Scientist: The target is a cytochrome c domain-containing protein from Myxococcota: MPRFPLILLFSFFLGFGGCREKPWPEGPPQSQDEQLAESVWVSRCAECHGRTGRGDGPGAAALKQKPPDFSDPEWQRIEDDDAELEAVILLGGPPLGYSPEMPANPDLAKTPAVGPLLVKKIRSLERK

The starting design is a helical minibinder: QSRREYRRRRRARGYRKLIRNIYEYIKALAKEYGIDFPDYEEEFEAILDDAEEDDEEDESVEEVREEYEKFIRRLLRLYYKIIAEMEEAEEEEQ

Predicted complex (target, then binder):
Amino acid sequence: MPRFPLILLFSFFLGFGGCREKPWPEGPPQSQDEQLAESVWVSRCAECHGRTGRGDGPGAAALKQKPPDFSDPEWQRIEDDDAELEAVILLGGPPLGYSPEMPANPDLAKTPAVGPLLVKKIRSLERK
Amino acid sequence: QSRREYRRRRRARGYRKLIRNIYEYIKALAKEYGIDFPDYEEEFEAILDDAEEDDEEDESVEEVREEYEKFIRRLLRLYYKIIAEMEEAEEEEQ
């Protein structure tokens, strides 16, 4: 009877189990909230901001004011208040002194984790 | 350096005006949807009182920014509560 050590199988599992994918947005979405955040980004935000956040979405040309370029490290350094970005996403531009063409997203209040996740997405778009 | 530091502190005090703008927006929204605002007004007033209390301190720009973020997050939490109450009221009417 061949005797194969279970240690080899267990070591192989440990190798795979120790290499977890990064959480969204660096990796794919894994939770329901992350899936919602990615869906909102792709289907709603990217229309104006572009999928990579460069302000080059297909709807951007119709705007009077160009959307910010989130990939720009200078923009990221100047606009460094995550709570303010979350407020802009939920309440729209005008209450925080931004463009009225940035709409409110009051429906995201029903999924309160999504606003913060969209801020993480914006931060991840900084050009390296 | 003292002139630049003075101008930074004046700009940082402008955050309290933005907190008021957010508060008035949320208050107007609650009124538009017929939400009973007196239940939330005490919490809003507490947020504003905390912001005005910090106005008297000689704080760094970084400290004022941290307080600004704290008050924005408090206002957002209250906004989330208001939206949840709108949903409950609509469901009960149906």

How does it sit?

Colleague: All structures and binding effects here are predictions from modelled interfaces, not measurements. The binder's fourth helix runs from the target's acidic Asp80 and Asp81, across Ala87, Leu90 and Leu91, to Lys110. Its second helix covers the target's Leu91 and the loop at Pro95 and Leu96.

Scientist: What about E69H with L76R? The binder's Glu69 lies near the target's like-charged Asp81, and Leu76 rests on its Glu86 and Ala87.

Colleague: Predicted binding is far weaker, and the model finds no reliable placement. Burying arginine's charge on a largely nonpolar patch is a plausible cause, though the mutations come together.

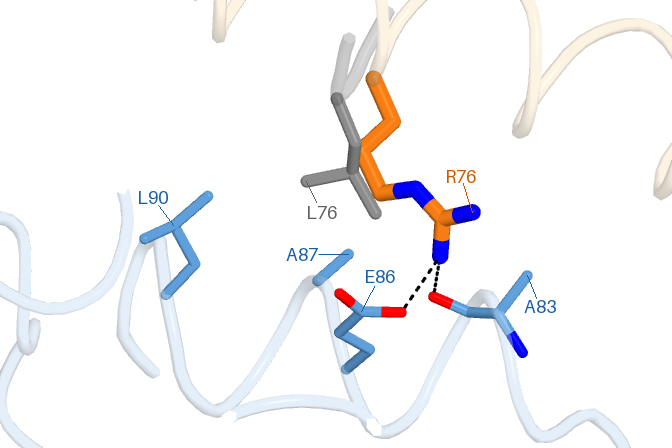
L76R near the target's Ala83, Glu86, Ala87 and Leu90, with the old side chain gray, the new one orange and target residues blue. Throughout, dashed lines are the polar contacts of just the one model drawn; the discussion ignores those that don't recur across predictions.

Scientist: And I35V with F44L? Neither binder residue has a lasting contact with the target.

Colleague: Predicted affinity increases, so both are kept. Neither new residue engages the target, but the binder's Tyr6 and Arg10 now reach the target's Asp81, and Arg9 its Asp80. Altered packing within the binder may reposition its first helix.

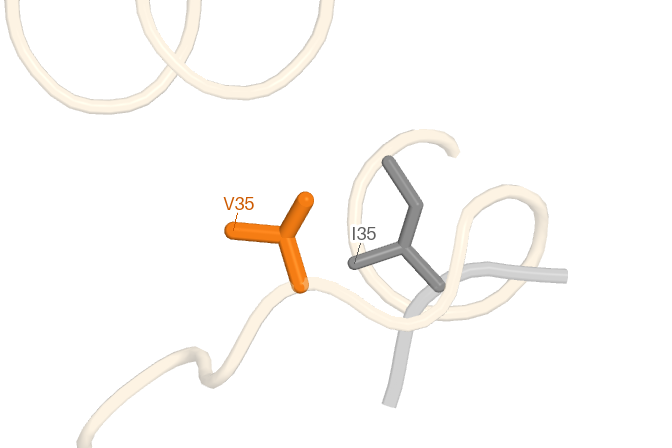
I35V, with the old binder overlaid on the new pose and no target residue near enough to draw.

Scientist: Next come L18K and N21G. Leu18 sits against the target's Leu96, and Asn21 grazes its Pro95.

Colleague: This variant is more likely to bind, by the model, and becomes the best design so far. Lys18 forms salt bridges with the target's Glu79 and Glu84, hydrogen-bonds to Tyr98 and still contacts Leu96. Gly21 only brushes the loop, and the newly gained first-helix contacts go. Lysine's greasy stem and charged tip seem suited to this mixed site, but either mutation could contribute.

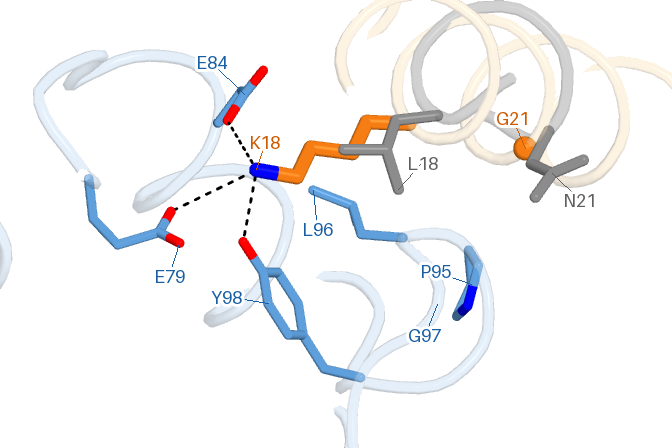
L18K and N21G beside the target's Glu79, Glu84, Pro95, Leu96 and Tyr98.

Scientist: How about K17V with E69H? Lys17 has no persistent contact, and Glu69 still faces the target's Asp81.

Colleague: The pair is predicted to be harmless, without improving things, and is not kept. His69 hydrogen-bonds to the target's Asp81 and Val17 skims its loop, while the binder's Glu87 loses its salt bridge to Lys110. Gains and losses may cancel.

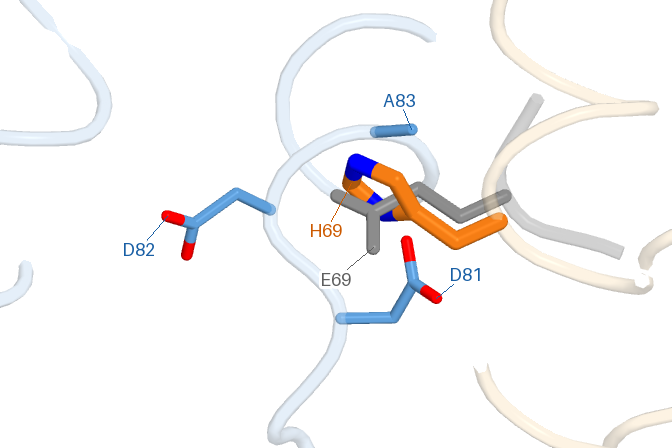
E69H near the target's Asp81, Asp82 and Ala83.

Scientist: Tyr79 lies on the target's Leu90 and Leu91. What does Y79I do?

Colleague: Predicted affinity decreases. Ile79 touches the same leucines, but the binder's Arg73 loses a salt bridge to the target's Glu86. A branched side chain may fit less well than a flat ring.

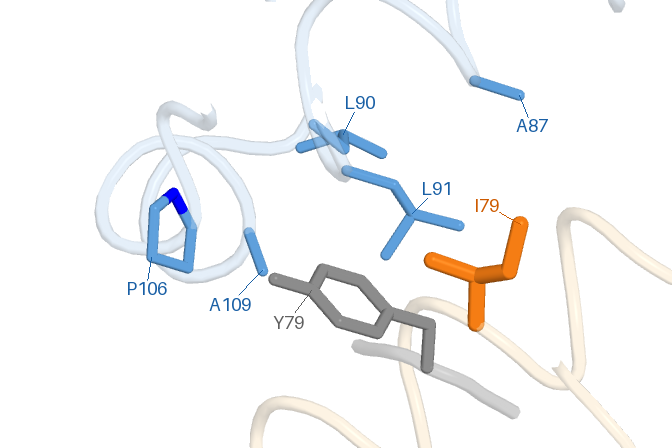
Y79I near the target's Ala87, Leu90, Leu91 and Ala109.

Scientist: And Y79H, replacing that same tyrosine?

Colleague: Predicted binding is stronger, and this is now the best design so far. His79 keeps contact with the target's Leu91. The binder's Arg9 gains the target's Arg77 and Asp80, and Arg13 gains its Ile78. A smaller ring may let the binder settle with its first helix closer.

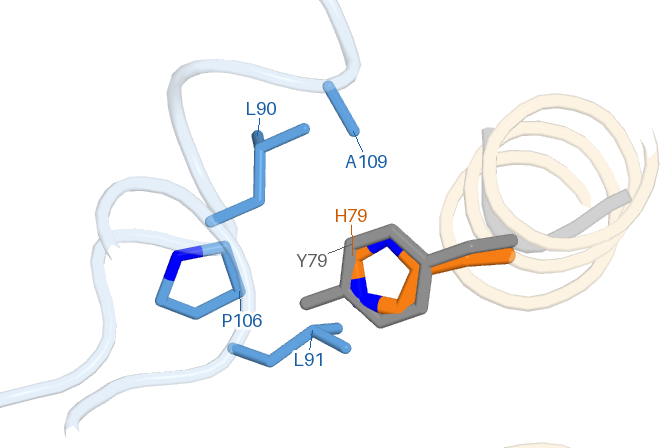
Y79H near the target's Leu90, Leu91, Pro106 and Ala109.

Scientist: Take K18R with I22M. Lys18 bridges the target's Glu79 and Glu84, while Ile22 nestles against its Ala87, Leu91 and Leu96.

Colleague: The pair is predicted to be harmful. Arg18 keeps the salt bridges but loses the target's Leu96 and the Tyr98 hydrogen bond. Met22 retains the packing and adds a backbone hydrogen bond to Pro95, yet Arg9's contacts disappear. The larger side chains may shift the binder.

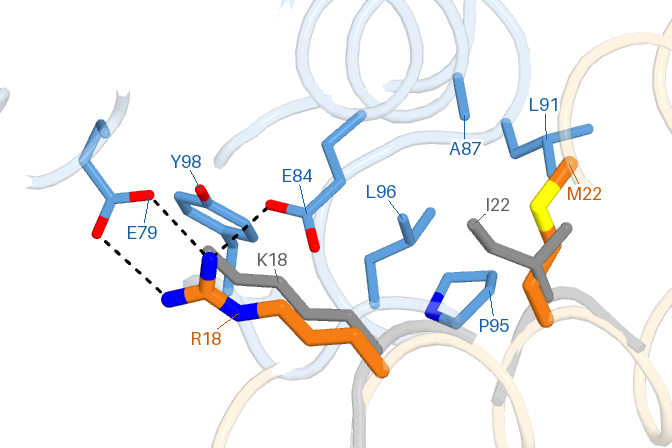
K18R and I22M among the target's Glu79, Glu84, Leu91, Pro95, Leu96 and Tyr98.

Scientist: What of E59T with R73L? Glu59 is in a binder loop without steady contact; Arg73 touches the target's Ala83 and pairs with its Glu86.

Colleague: Predicted affinity is about unchanged, so neither is kept. Thr59 stays clear, and Leu73 still meets the target's Ala83. The lost salt bridge appears dispensable.

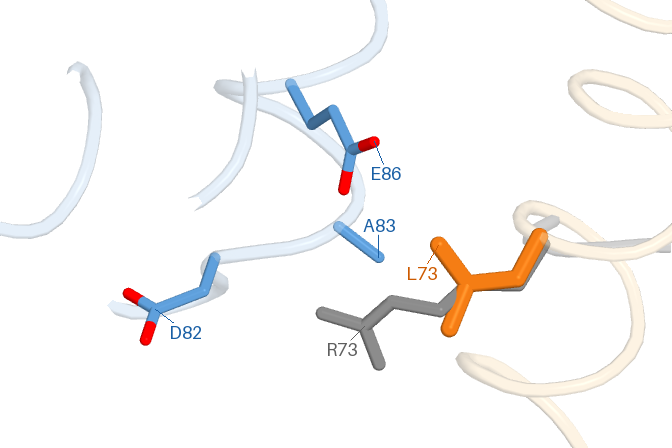
R73L near the target's Asp82, Ala83 and Glu86.

Scientist: Then R13W with Y68R? Arg13 pairs with the target's Asp80, Asp81 and Glu84, and Tyr68 hydrogen-bonds to that Glu84.

Colleague: By the model, this variant is much less likely to bind. Trp13 has no stable contact. Arg68 pairs with the target's Asp81 but leaves Glu84, and the binder's Leu76 slips off Leu90 and Leu91. Removing the charge from position 13 probably matters, though it isn't isolated.

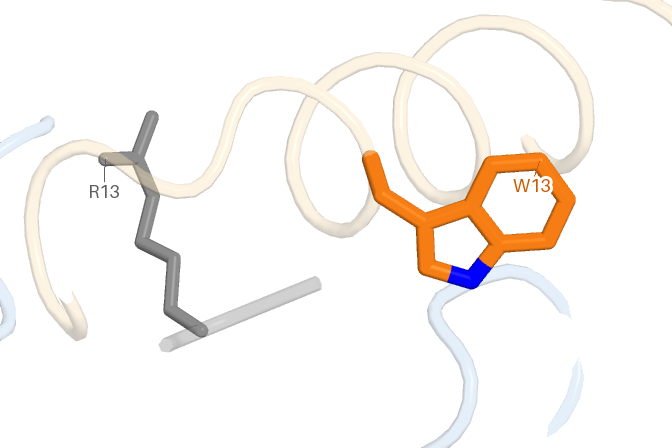
R13W, with the old binder overlaid on the new pose and no target residue within drawing range.

Scientist: Gly21 just brushes the target's Pro95. What happens with G21A?

Colleague: Predicted affinity decreases sharply. Ala21 lightly touches the target's Pro95 and Leu96. The binder's Arg65 gains Asp80, but Arg9's contacts and Arg13's hold on Ile78 vanish. Even a methyl group may obstruct close approach, although such light contacts hardly explain the size of the drop.

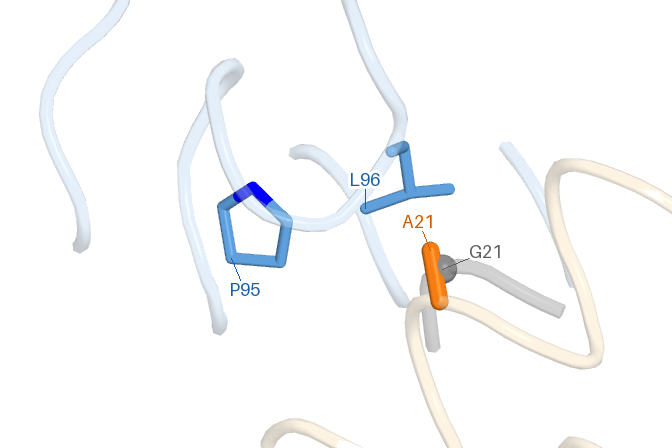
G21A beside the target's Pro95 and Leu96.

Scientist: And K17R with Y25D? Lys17 now skims the target's Pro95, and Tyr25 covers its Leu91 and Pro95.

Colleague: The model predicts much weaker binding. Arg17 remains peripheral, Asp25 loses the target's Leu91, and Arg9 again disengages. The likelier culprit is a short, charged side chain replacing a ring on a hydrophobic surface.

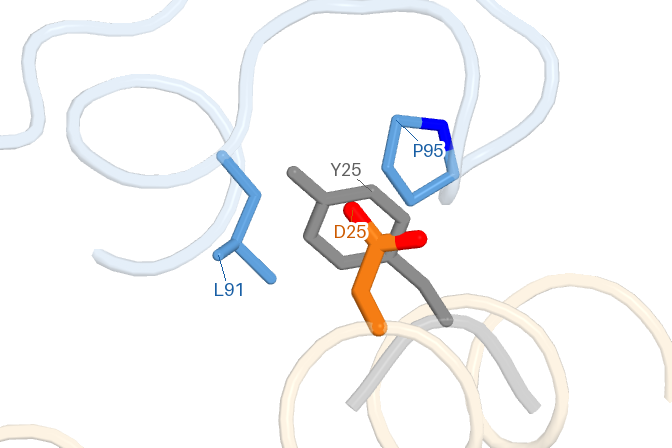
Y25D near the target's Leu91 and Pro95.

Scientist: What about K18R with E87T? Lys18 contacts the target's glutamates, Leu96 and Tyr98; the binder's Glu87 pairs with its Lys110.

Colleague: Predicted affinity decreases. Arg18 keeps the salt bridges and hydrogen bond but packs less, and Thr87 touches the target's Lys110 without pairing charges. Either could be responsible, though both variants with Arg18 fare worse, suggesting lysine fits better.

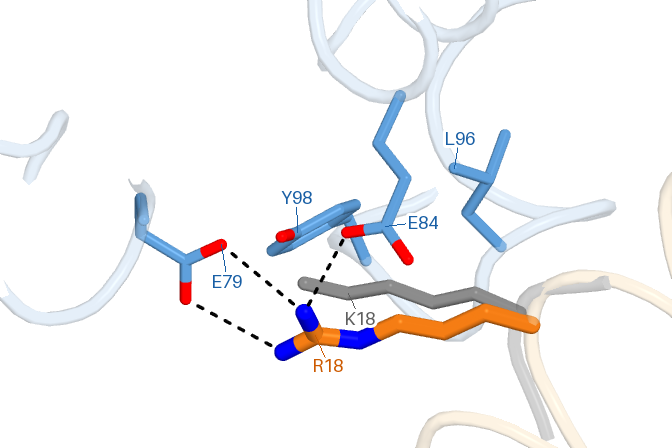
K18R near the target's Glu79, Glu84, Leu96 and Tyr98.

Scientist: Ile26 leans on the target's Leu91. How does I26L fare?

Colleague: It is predicted to be neutral and is not carried forward. Leu26 only grazes that leucine, while the binder's Arg65 gains the target's Asp80 and the first helix loosens. This position seems to tolerate a similar hydrophobic residue.

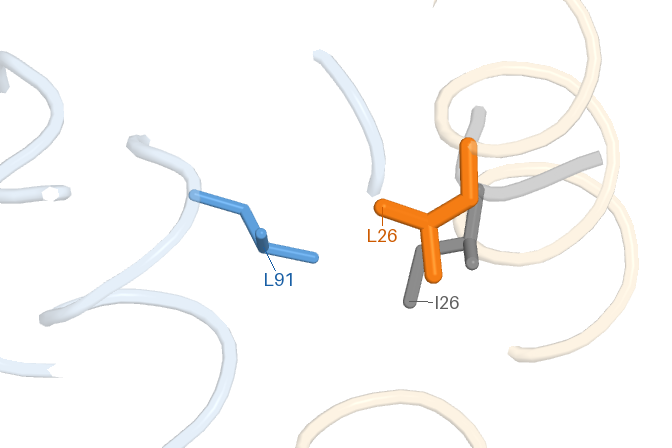
I26L beside the target's Leu91.

Scientist: Consider K18L with G21P, replacing the lysine between the target's glutamates and the glycine by its Pro95.

Colleague: Predicted binding is far weaker. Leu18 touches the target's Glu84 and Leu96 but cannot make the salt bridges or hydrogen bond. Pro21 scarcely meets the loop, and proline may distort the helix. Both could hurt.

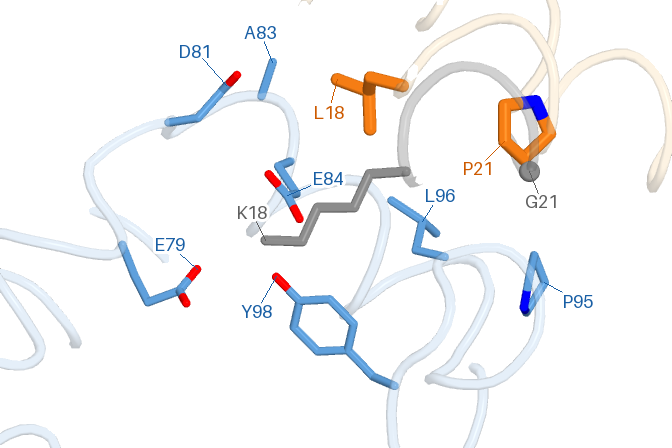
K18L and G21P near the target's Glu79, Glu84, Pro95, Leu96 and Tyr98.

Scientist: And R9L with E69H? Arg9 contacts the target's Arg77 and Asp80, while Glu69 sits by its Asp81 and Ala83.

Colleague: Together they are predicted to be very harmful. His69 hydrogen-bonds to the target's Asp81, but Leu9 has no lasting contact, and Arg13 loses Ile78, Glu79 and Asp80. Since E69H appeared in a neutral variant earlier, suspicion falls on R9L.

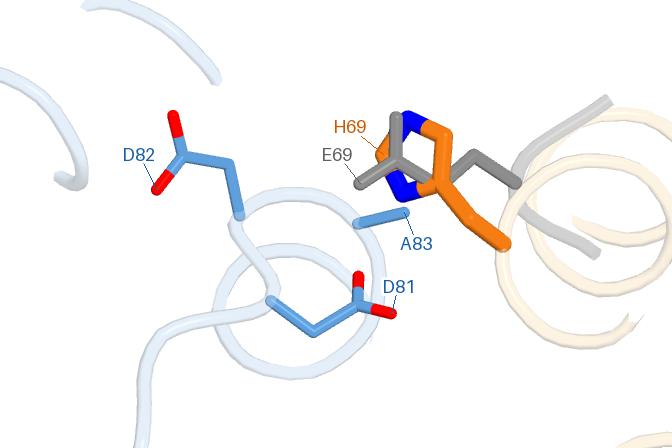
E69H beside the target's Asp81, Asp82 and Ala83.

Scientist: Leu76 sits among the target's Glu86, Ala87, Leu90 and Leu91. What does L76W do?

Colleague: The variant is far less likely to bind, by the model, with no dependable pose. Tryptophan is probably too bulky here, and size could also count against the earlier arginine.

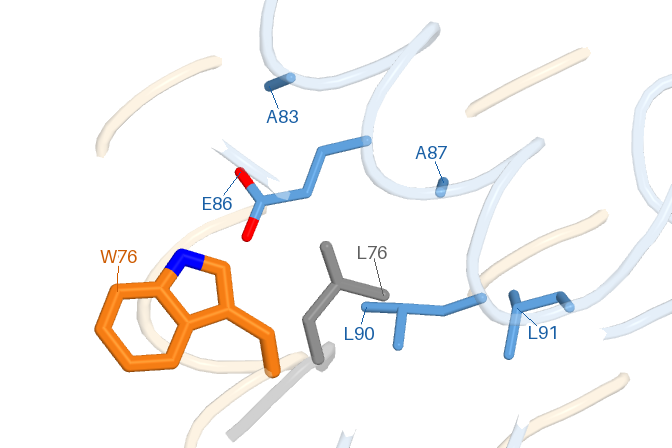
L76W overlaid on the earlier design's pose, near the target's Glu86, Ala87, Leu90 and Leu91.

Scientist: Which design is best overall?

Colleague: The one carrying L18K, N21G, I35V, F44L and Y79H, with a confidently modelled interface and much stronger predicted binding than the start: QSRREYRRRRRARGYRKKIRGIYEYIKALAKEYGVDFPDYEEELEAILDDAEEDDEEDESVEEVREEYEKFIRRLLRLHYKIIAEMEEAEEEEQ

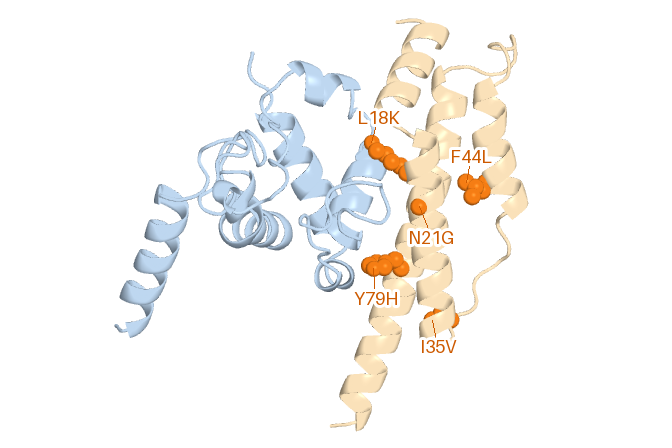
The final complex, target pale blue and binder pale orange, with side chains that differ from the start as orange spheres.

Scientist: So what does this target want?

Colleague: The predictions favor positive charge facing its acidic patch at Glu79, Asp80, Asp81 and Glu84, supplied by the binder's Arg9, Arg13 and Lys18. Over the target's Ala87, Leu90, Leu91 and neighboring loop, they favor snug packing from the binder's Ile22, Tyr25 and Leu76, with histidine's small ring at 79 and glycine at 21. Binder positions 26 and 73 seem more forgiving. The predictions argue against bulk at 76, alanine at 21 and isoleucine at 79 and, from paired mutations only, against an acid at 25 or removing the positive charges at 9, 13 and 18.